# Fitting a three-helix minibinder to CDP-paratose 2-epimerase

A protein surface that mixes hydrocarbon with charge asks two things of a partner: to shield the nonpolar groups from water, and to leave the charged ones solvated or paired. The site considered here, on bacterial CDP-paratose 2-epimerase, is such a surface, and the partner is a 71-residue minibinder. All structures and binding outcomes below come from computation rather than measurement.

Target sequence: MMRLYFEAEVKSPVLDVKKRFNQELFLKLKPPFMSLELERFDGCERGDEVHLKMGLPGFLQNWVSHITDSSQTESAWEFIDEGKELPHPFTYWKHIHRVEKINETSSRISDSINYRCQSPLLEKLLWGPLWLSFSIRPRVYREVFGG

Starting binder sequence: SLKETVEEVIEEIKELGLDAAVEAYSKVLGGVEALEEAEDDEEDEEEKEEELMKAYFKAMQALQEALKEQQ

Predicted starting complex, target first:
Amino acid sequence: MMRLYFEAEVKSPVLDVKKRFNQELFLKLKPPFMSLELERFDGCERGDEVHLKMGLPGFLQNWVSHITDSSQTESAWEFIDEGKELPHPFTYWKHIHRVEKINETSSRISDSINYRCQSPLLEKLLWGPLWLSFSIRPRVYREVFGG
Amino acid sequence: SLKETVEEVIEEIKELGLDAAVEAYSKVLGGVEALEEAEDDEEDEEEKEEELMKAYFKAMQALQEALKEQQ
Repeated sequence: MMRLYFEAEVKSPVLDVKKRFNQELFLKLKPPFMSLELERFDGCERGDEVHLKMGLPGFLQNWVSHITDSSQTESAWEFIDEGKELPHPFTYWKHIHRVEKINETSSRISDSINYRCQSPLLEKLLWGPLWLSFSIRPRVYREVFGG
Repeated sequence: SLKETVEEVIEEIKELGLDAAVEAYSKVLGGVEALEEAEDDEEDEEEKEEELMKAYFKAMQALQEALKEQQ
């Protein structure tokens, strides 16, 4: 199993960040080298689903994930999306989205990703492209929320 | 790290006898090093990220071709 992790500190409280975790933000987080067609976006609540086609132009593959958990405490908001229908070579996908309080005016946004592929070599082969695809997130978060 | 992951891929490709793909993945490693040098400049970083993804695409194609030649 391979893991990716990204974080950013932003100048917005947790609840203000949560209010803007919406379709508009999701589209801004699109990997810059990929085409993405968003077919369904329910939200970030348990039971919500995201249906998309993503890949190189002309070679889009279906990706369906669903929100398996969503929780809010005074100091943090977290939701977990897991792969429901994954393109080859993926066999497992879990993405923990977390926004936690640093102080009254700032938060830490993090993305924790765990995935498996059909073989360990395929997992290593995809780690670099996946890293590049998600590496824009800290920068986008800082642009949107301040930081 | 990205660099360590690419180095491991290169070693596994060599162990599998897929030497034709080694040169392509060596270019990916060069792209990783260029990206690491650009970390303090957002415009240069974005350019290096795009070049690195193109290098990855070429290297994956080269690996696919090398696998076909072994059949």

The target presents a helical stretch bearing Leu121, Leu125, Trp127, Pro129 and Leu132, with positive charges at Lys124 and Arg139. Nearby loops supply Pro32, Phe33, Met34 and Leu56. The binder approaches mainly with helices 1 and 3. Each round alters the current lead, the best design so far, and every substitution is in the binder.

## Round 1

Following Val28→Ala, Glu49→Gln and Tyr56→Phe, the complex is predicted to be less stable. In helix 3, Gln49 gives up a salt bridge to the target's Arg139 and reaches Phe33, while Phe56 stays against Gly128 and Pro129 but leaves Leu132. Position 28, in helix 2, has no lasting target contact in either form, so any cost there is presumably indirect. The starting design remains the lead.

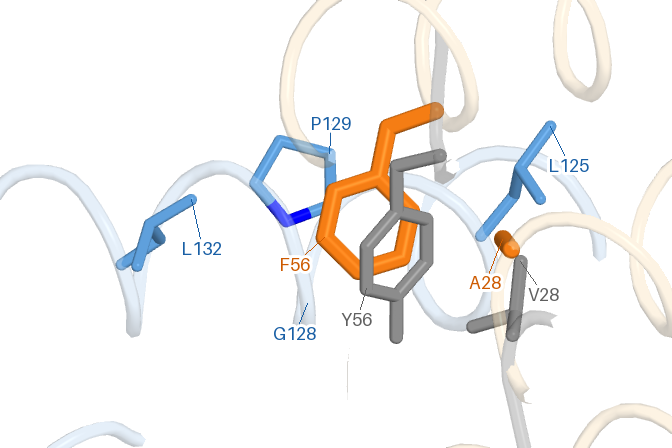
Tyr56→Phe and Val28→Ala near the target's Leu125, Gly128, Pro129 and Leu132, with old side chains gray, new ones orange and target residues blue. In every panel, a dashed line is a polar contact in that particular model; the discussion ignores those that don't recur across predictions.

## Round 2

The variant with Val9→Met, Leu52→Phe and Met53→Lys is expected to bind far worse, and it is dropped. No reliable pose emerges. In the lead, Met53 lies among the target's Phe33, Pro129 and Leu132, where a lysine's charge would probably be costly to bury. The larger side chains at 9 and 52 may contribute too.

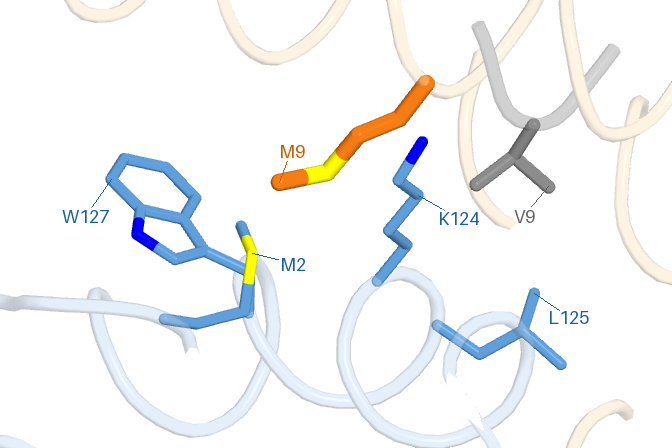
Val9→Met with the target's Met2, Lys124, Leu125 and Trp127.

## Round 3

The predicted affinity of the Thr5→His, Glu49→Gln and Tyr56→Phe variant comes out far ahead of the current lead's. In helix 1, His5 keeps threonine's contact with the target's Trp127, leans against Lys124 and hydrogen-bonds to its backbone. An imidazole ring suits this spot, offering both a flat face and a polar edge.

Gln49 and Phe56 behave as in round 1, so the contrast points to gaining His5, keeping Val28, or both. All three substitutions are carried forward.

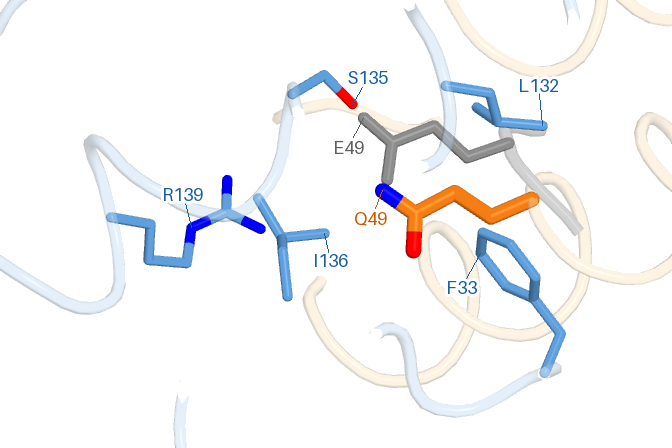
Glu49→Gln with the target's Phe33, Leu132, Ile136 and Arg139.

## Round 4

In short, Met60→Leu with Leu63→Tyr gives better predicted binding. Late in helix 3, Met60 only grazed the target, whereas Leu60 settles against its Leu125 and Leu126. Tyr63 extends beyond Leu125 to Leu121 and Leu122. Together they seem to cover this leucine cluster more fully, and the variant becomes the lead.

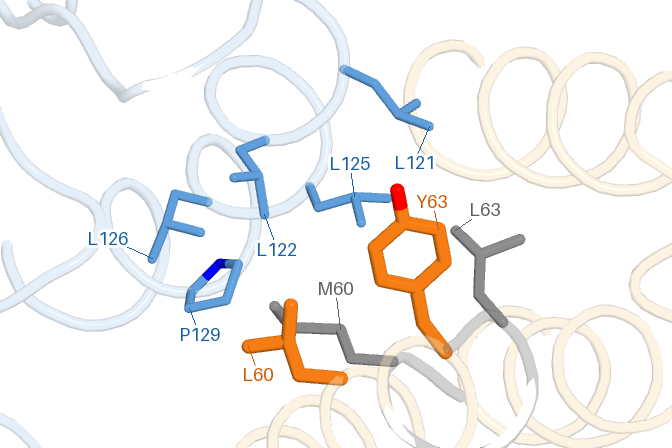
Met60→Leu and Leu63→Tyr with the target's Leu121, Leu122, Leu125, Leu126 and Pro129.

## Round 5

If Glu50→Gln and Leu52→Asn go ahead, the current lead is predicted to remain much the better binder, so neither is kept. Gln50 loosens its hold on the target's Phe33, and Asn52 hardly reaches Leu132. A small polar amide is probably a poor replacement for leucine against a hydrocarbon side chain.

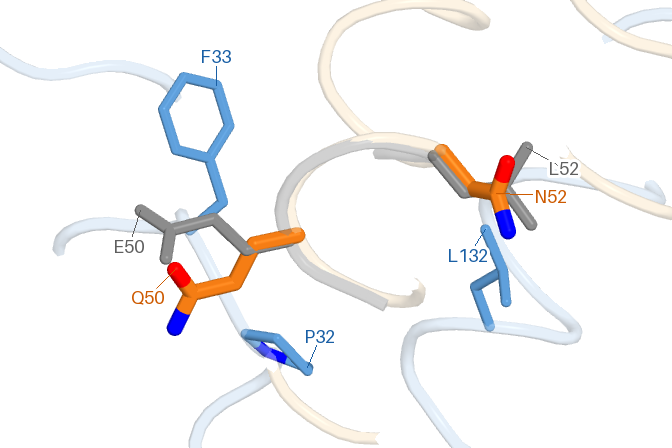
Glu50→Gln and Leu52→Asn with the target's Pro32, Phe33 and Leu132.

## Round 6

With Ile13→Leu and Leu52→Met, the modelled interaction is severely undermined. Met52 still meets the target's Leu132, and position 13 remains marginal to the interface. The binder's Val9 loses Leu125 and its Met53 loses Ser133, while its Tyr25 gains a hydrogen bond to the Leu125 backbone. These shifts hardly explain so large a decline. The lead stands.

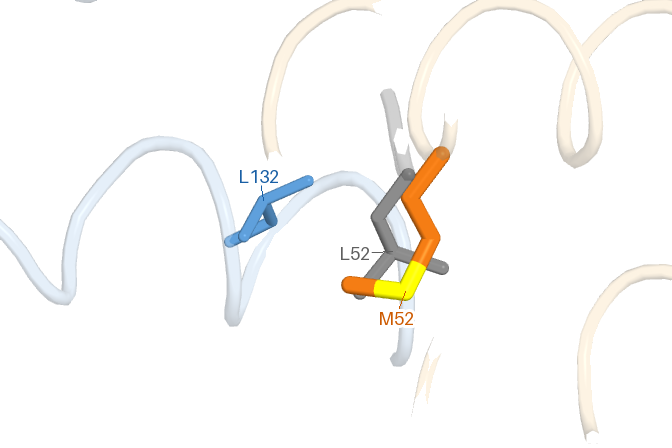
Leu52→Met with the target's Leu132.

## Round 7

Following Val9→Trp, Ile13→Val and Leu52→Met, the complex is computed to be far less stable, and the variant is set aside. Its placement on the target is uncertain. Tryptophan may be too bulky where Val9 meets the target's Leu125, although Met52 also featured in the previous setback.

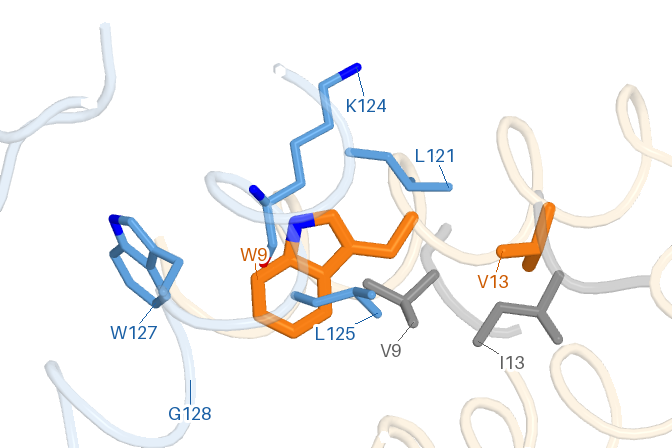
Val9→Trp and Ile13→Val with the target's Leu121, Lys124, Leu125, Trp127 and Gly128.

## Round 8

The variant with Glu12→Ile, Leu16→Met and Tyr25→Phe is predicted to bind better. Ile12 surrenders a salt bridge to the target's Lys124 and a contact with Leu121, but rests against the lysine, which still pairs with the binder's Glu8. The longer Met16 engages Leu121, which Leu16 only brushed, and Phe25 in helix 2 stays on Leu125.

Across the interface, the binder's Glu50 gains contact with Pro32 and a hydrogen bond to the Phe33 backbone. Added nonpolar coverage plausibly repays the lost ion pair, and this variant takes the lead.

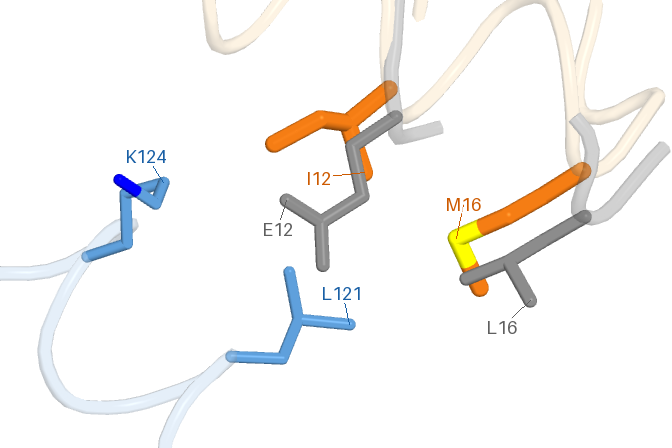
Glu12→Ile and Leu16→Met with the target's Leu121 and Lys124.

## Round 9

The expected affinity of the Leu35→His, Glu45→Asp and Phe57→Tyr variant falls far behind that of the current lead, which is retained. Asp45, a methylene shorter than glutamate, no longer pairs with the target's Arg139. Tyr57 keeps Leu56 but loses Phe33 and Met34, perhaps because its hydroxyl fits poorly among these nonpolar loop residues. His35 loses a faint contact with Leu132.

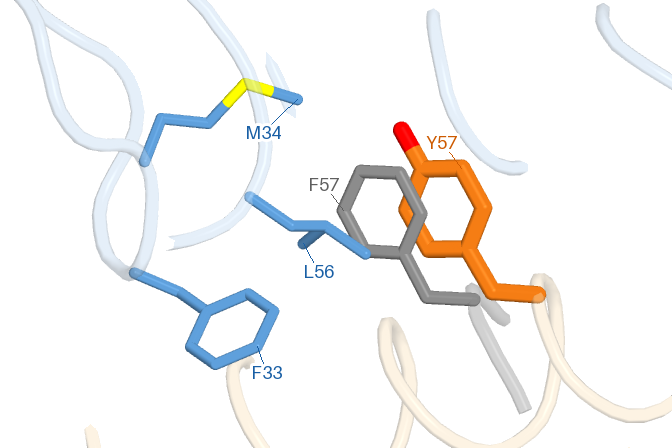
Phe57→Tyr with the target's Phe33, Met34 and Leu56.

## Round 10

For Leu2→Arg with Glu46→Met, the forecast is much weaker binding. Near the start of helix 1, Arg2 stays beside the target's Trp131 but trades Gly128 for Trp127, bringing charge to a spot that leucine had covered. Met46 cannot form glutamate's salt bridge with Arg139. Either change could be responsible, and both are discarded.

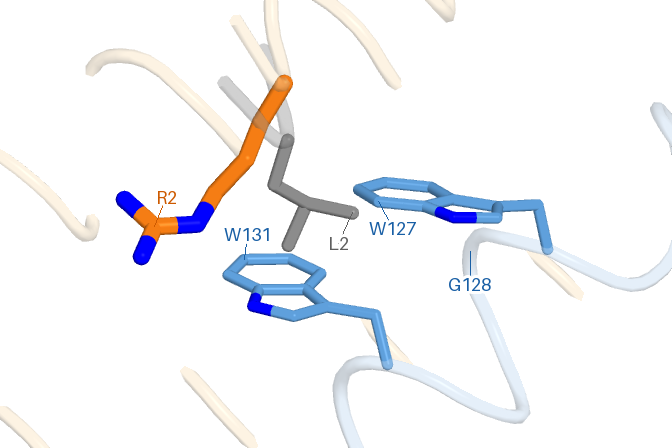
Leu2→Arg with the target's Trp127, Gly128 and Trp131.

## Round 11

If Gln49→Glu and Glu50→Val go ahead, the current lead is predicted to be roughly matched. Glu49 restores a salt bridge to the target's Arg139 while keeping Pro32 and Leu132. Val50 still touches Phe33 but loses Pro32 and the backbone hydrogen bond. Gain and loss may cancel, or both may be small. The lead is unchanged.

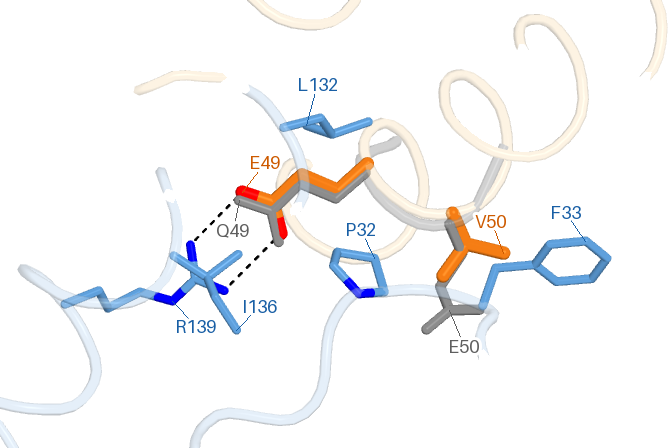
Gln49→Glu and Glu50→Val with the target's Pro32, Phe33, Leu132, Ile136 and Arg139.

## Round 12

Ile12→Lys, Gln49→Val and Leu60→Lys greatly weaken the computed interaction and are rejected. No trustworthy pose is found, so the reasons are conjectural. Lys12 would face the like charge of the target's Lys124, Lys60 would put a charge against Leu125 and Leu126, and Val49 may be too short to span Pro32 and Leu132.

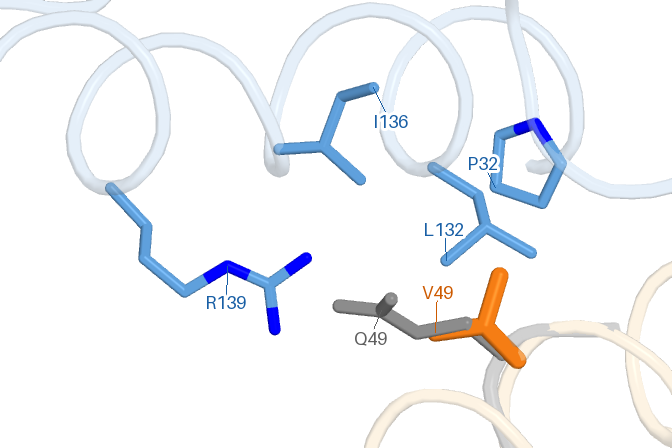
Gln49→Val, laid onto the current lead's pose, with the target's Pro32, Leu132, Ile136 and Arg139.

## Round 13

Following His5→Thr and Lys48→Ala, the modelled complex is less stable, and the lead holds. Thr5 keeps the target's Trp127 but loses both the packing and the backbone hydrogen bond at Lys124. Position 48 has no persistent target contact either way. With round 3, this suggests that histidine matters, although it is never changed alone.

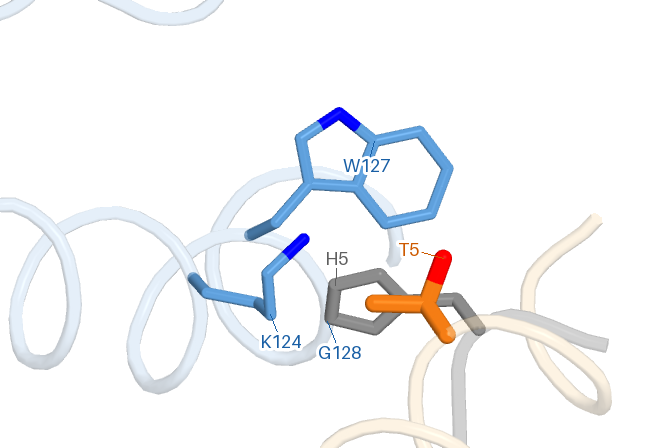
His5→Thr with the target's Lys124, Trp127 and Gly128.

## Round 14

The variant with Val9→Met, Lys54→Val and Leu60→Ile is expected to bind worse and is not adopted. Ile60, branched closer to the backbone than leucine, keeps the target's Leu125 but misses Leu126. Met9 adds contact with Lys124, and Val54 still meets Phe33. The binder's Glu45 and Glu46 both lose their salt bridges to Arg139, which hints at a shift in how the helices sit.

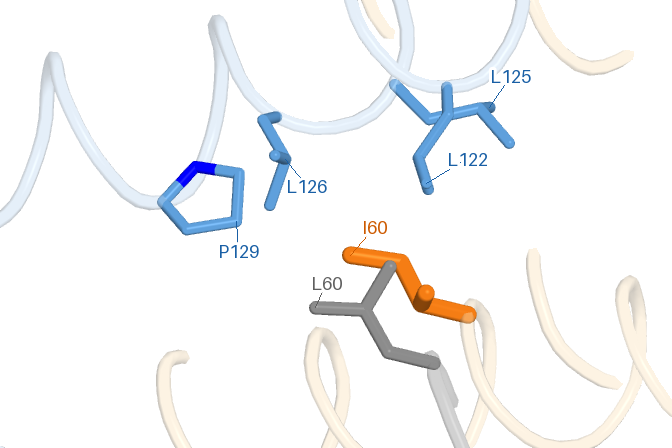
Leu60→Ile with the target's Leu122, Leu125, Leu126 and Pro129.

## Round 15

The predicted affinity of the Leu2→Asp, Leu35→Phe and Glu50→Met variant trails far behind, leaving the current lead in place. The variant cannot be positioned with confidence. Asp2 would replace the hydrocarbon against the target's Gly128 and Trp131 with a short, charged side chain. Met50 lacks glutamate's hydrogen-bonding group, and Phe35 might crowd the binder's own helices.

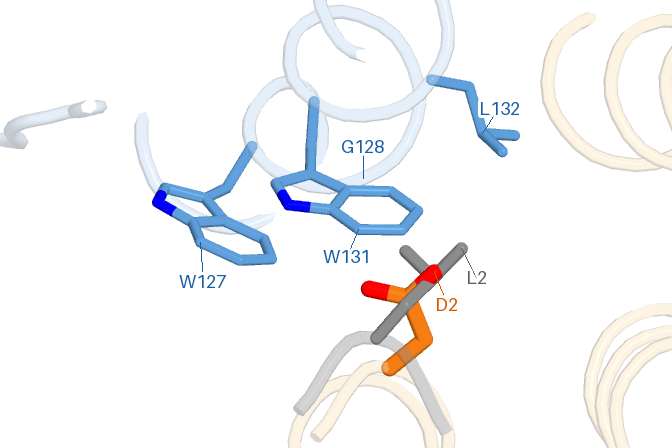
Leu2→Asp with the target's Trp127, Gly128, Trp131 and Leu132.

## Round 16

In brief, Phe25→Glu, Phe56→Tyr and Leu60→Phe give far worse predicted binding. Glu25 all but withdraws from the target's Leu125, and Tyr56 loses Leu132. The larger Phe60 reaches Pro89 and Leu122 and keeps Leu126, but leaves Leu125. Uncovering Leu125 from both helix 2 and helix 3 is a plausible cause. None of these is retained.

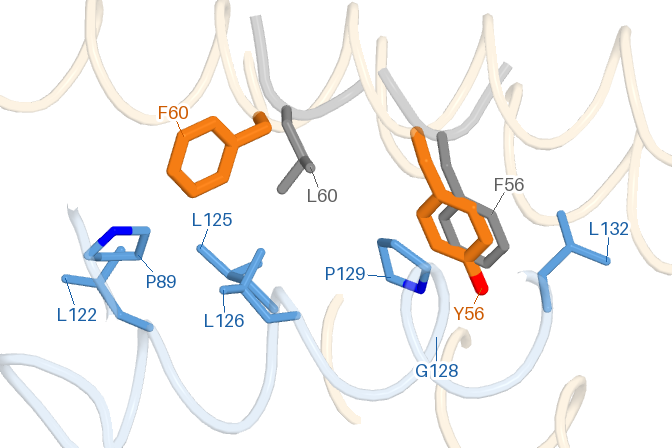
Leu60→Phe and Phe56→Tyr with the target's Pro89, Leu122, Leu125, Leu126, Gly128, Pro129 and Leu132.

## Round 17

Should Leu52→Ile, Lys54→Tyr and Tyr63→Leu go ahead, the current lead is expected to be by far the stronger binder, so it stays. Ile52 preserves contact with the target's Leu132, but Tyr54 loses Phe33, and Leu63 keeps Leu125 without reaching Leu121. Coverage thus appears to shrink at both the loop and the leucine cluster.

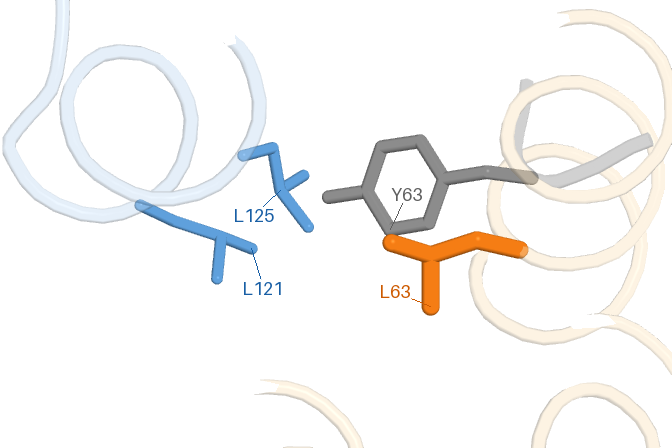
Tyr63→Leu with the target's Leu121 and Leu125.

## Round 18

With Glu50→Leu and Tyr63→Leu, the predicted interaction is sharply undermined, and both are discarded. Leu63 again misses the target's Leu121. Leu50 keeps Phe33 but loses Pro32 and the hydrogen bond, and the binder's Gln49 and Met53 also leave Pro32. Val50 was tolerated alongside Glu49 in round 11, so suspicion leans toward the missing tyrosine.

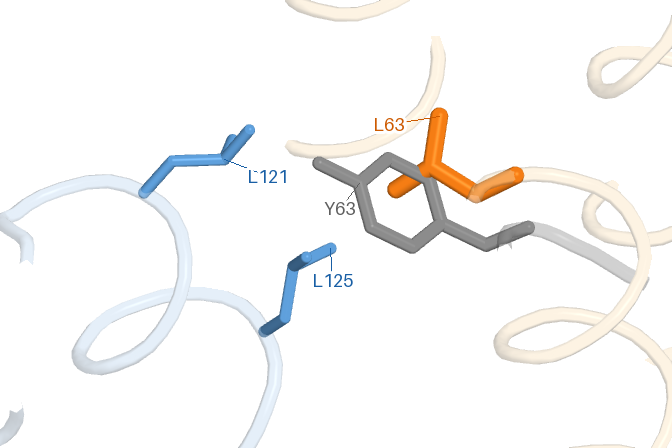
Tyr63→Leu beside the target's Leu121 and Leu125.

## What the target asks of a binder

The best design is that of round 8, which combines the substitutions of rounds 3, 4 and 8. Its interface is modelled with confidence, and it is predicted to bind far better than the starting design.

Final binder sequence: SLKEHVEEVIEIIKEMGLDAAVEAFSKVLGGVEALEEAEDDEEDEEEKQEELMKAFFKALQAYQEALKEQQ

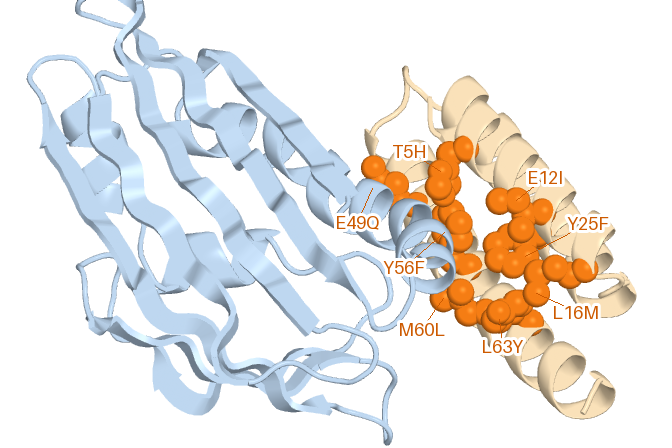
The whole final complex, with the target pale blue, the binder pale orange and side chains that differ from the start as orange spheres.

Because substitutions came in groups, the lessons for single positions are inferences. The predictions chiefly favor well-fitted nonpolar coverage. The binder's Val9, Met16, Phe25, Leu60 and Tyr63 surround the target's Leu121, Leu125 and Leu126, with a compact side chain preferred at 9, leucine at 60 and a long aromatic at 63. Its Leu2 covers Trp131, its Leu52, Met53 and Phe56 enclose Leu132, and its Phe57 meets the Phe33 and Leu56 loops.

Polar groups are favored where they have a partner: the binder's His5 at the backbone of the target's Lys124, Glu8 at that lysine's charge, and Glu45 and Glu46 at Arg139. Not every ion pair seems necessary, since isoleucine serves at 12 and glutamine at 49. Glu50 bonds to the Phe33 backbone, although valine is tolerated there when 49 is glutamate.

The predictions argue against charge at binder positions 2, 25, 53 and 60, lysine facing the target's Lys124, and shortening or removing the glutamates that reach Arg139. They also discourage replacing Leu52: every variant that does so fares far worse, even with methionine or isoleucine. On this surface, the shape of a nonpolar side chain appears to matter along with its hydrophobicity.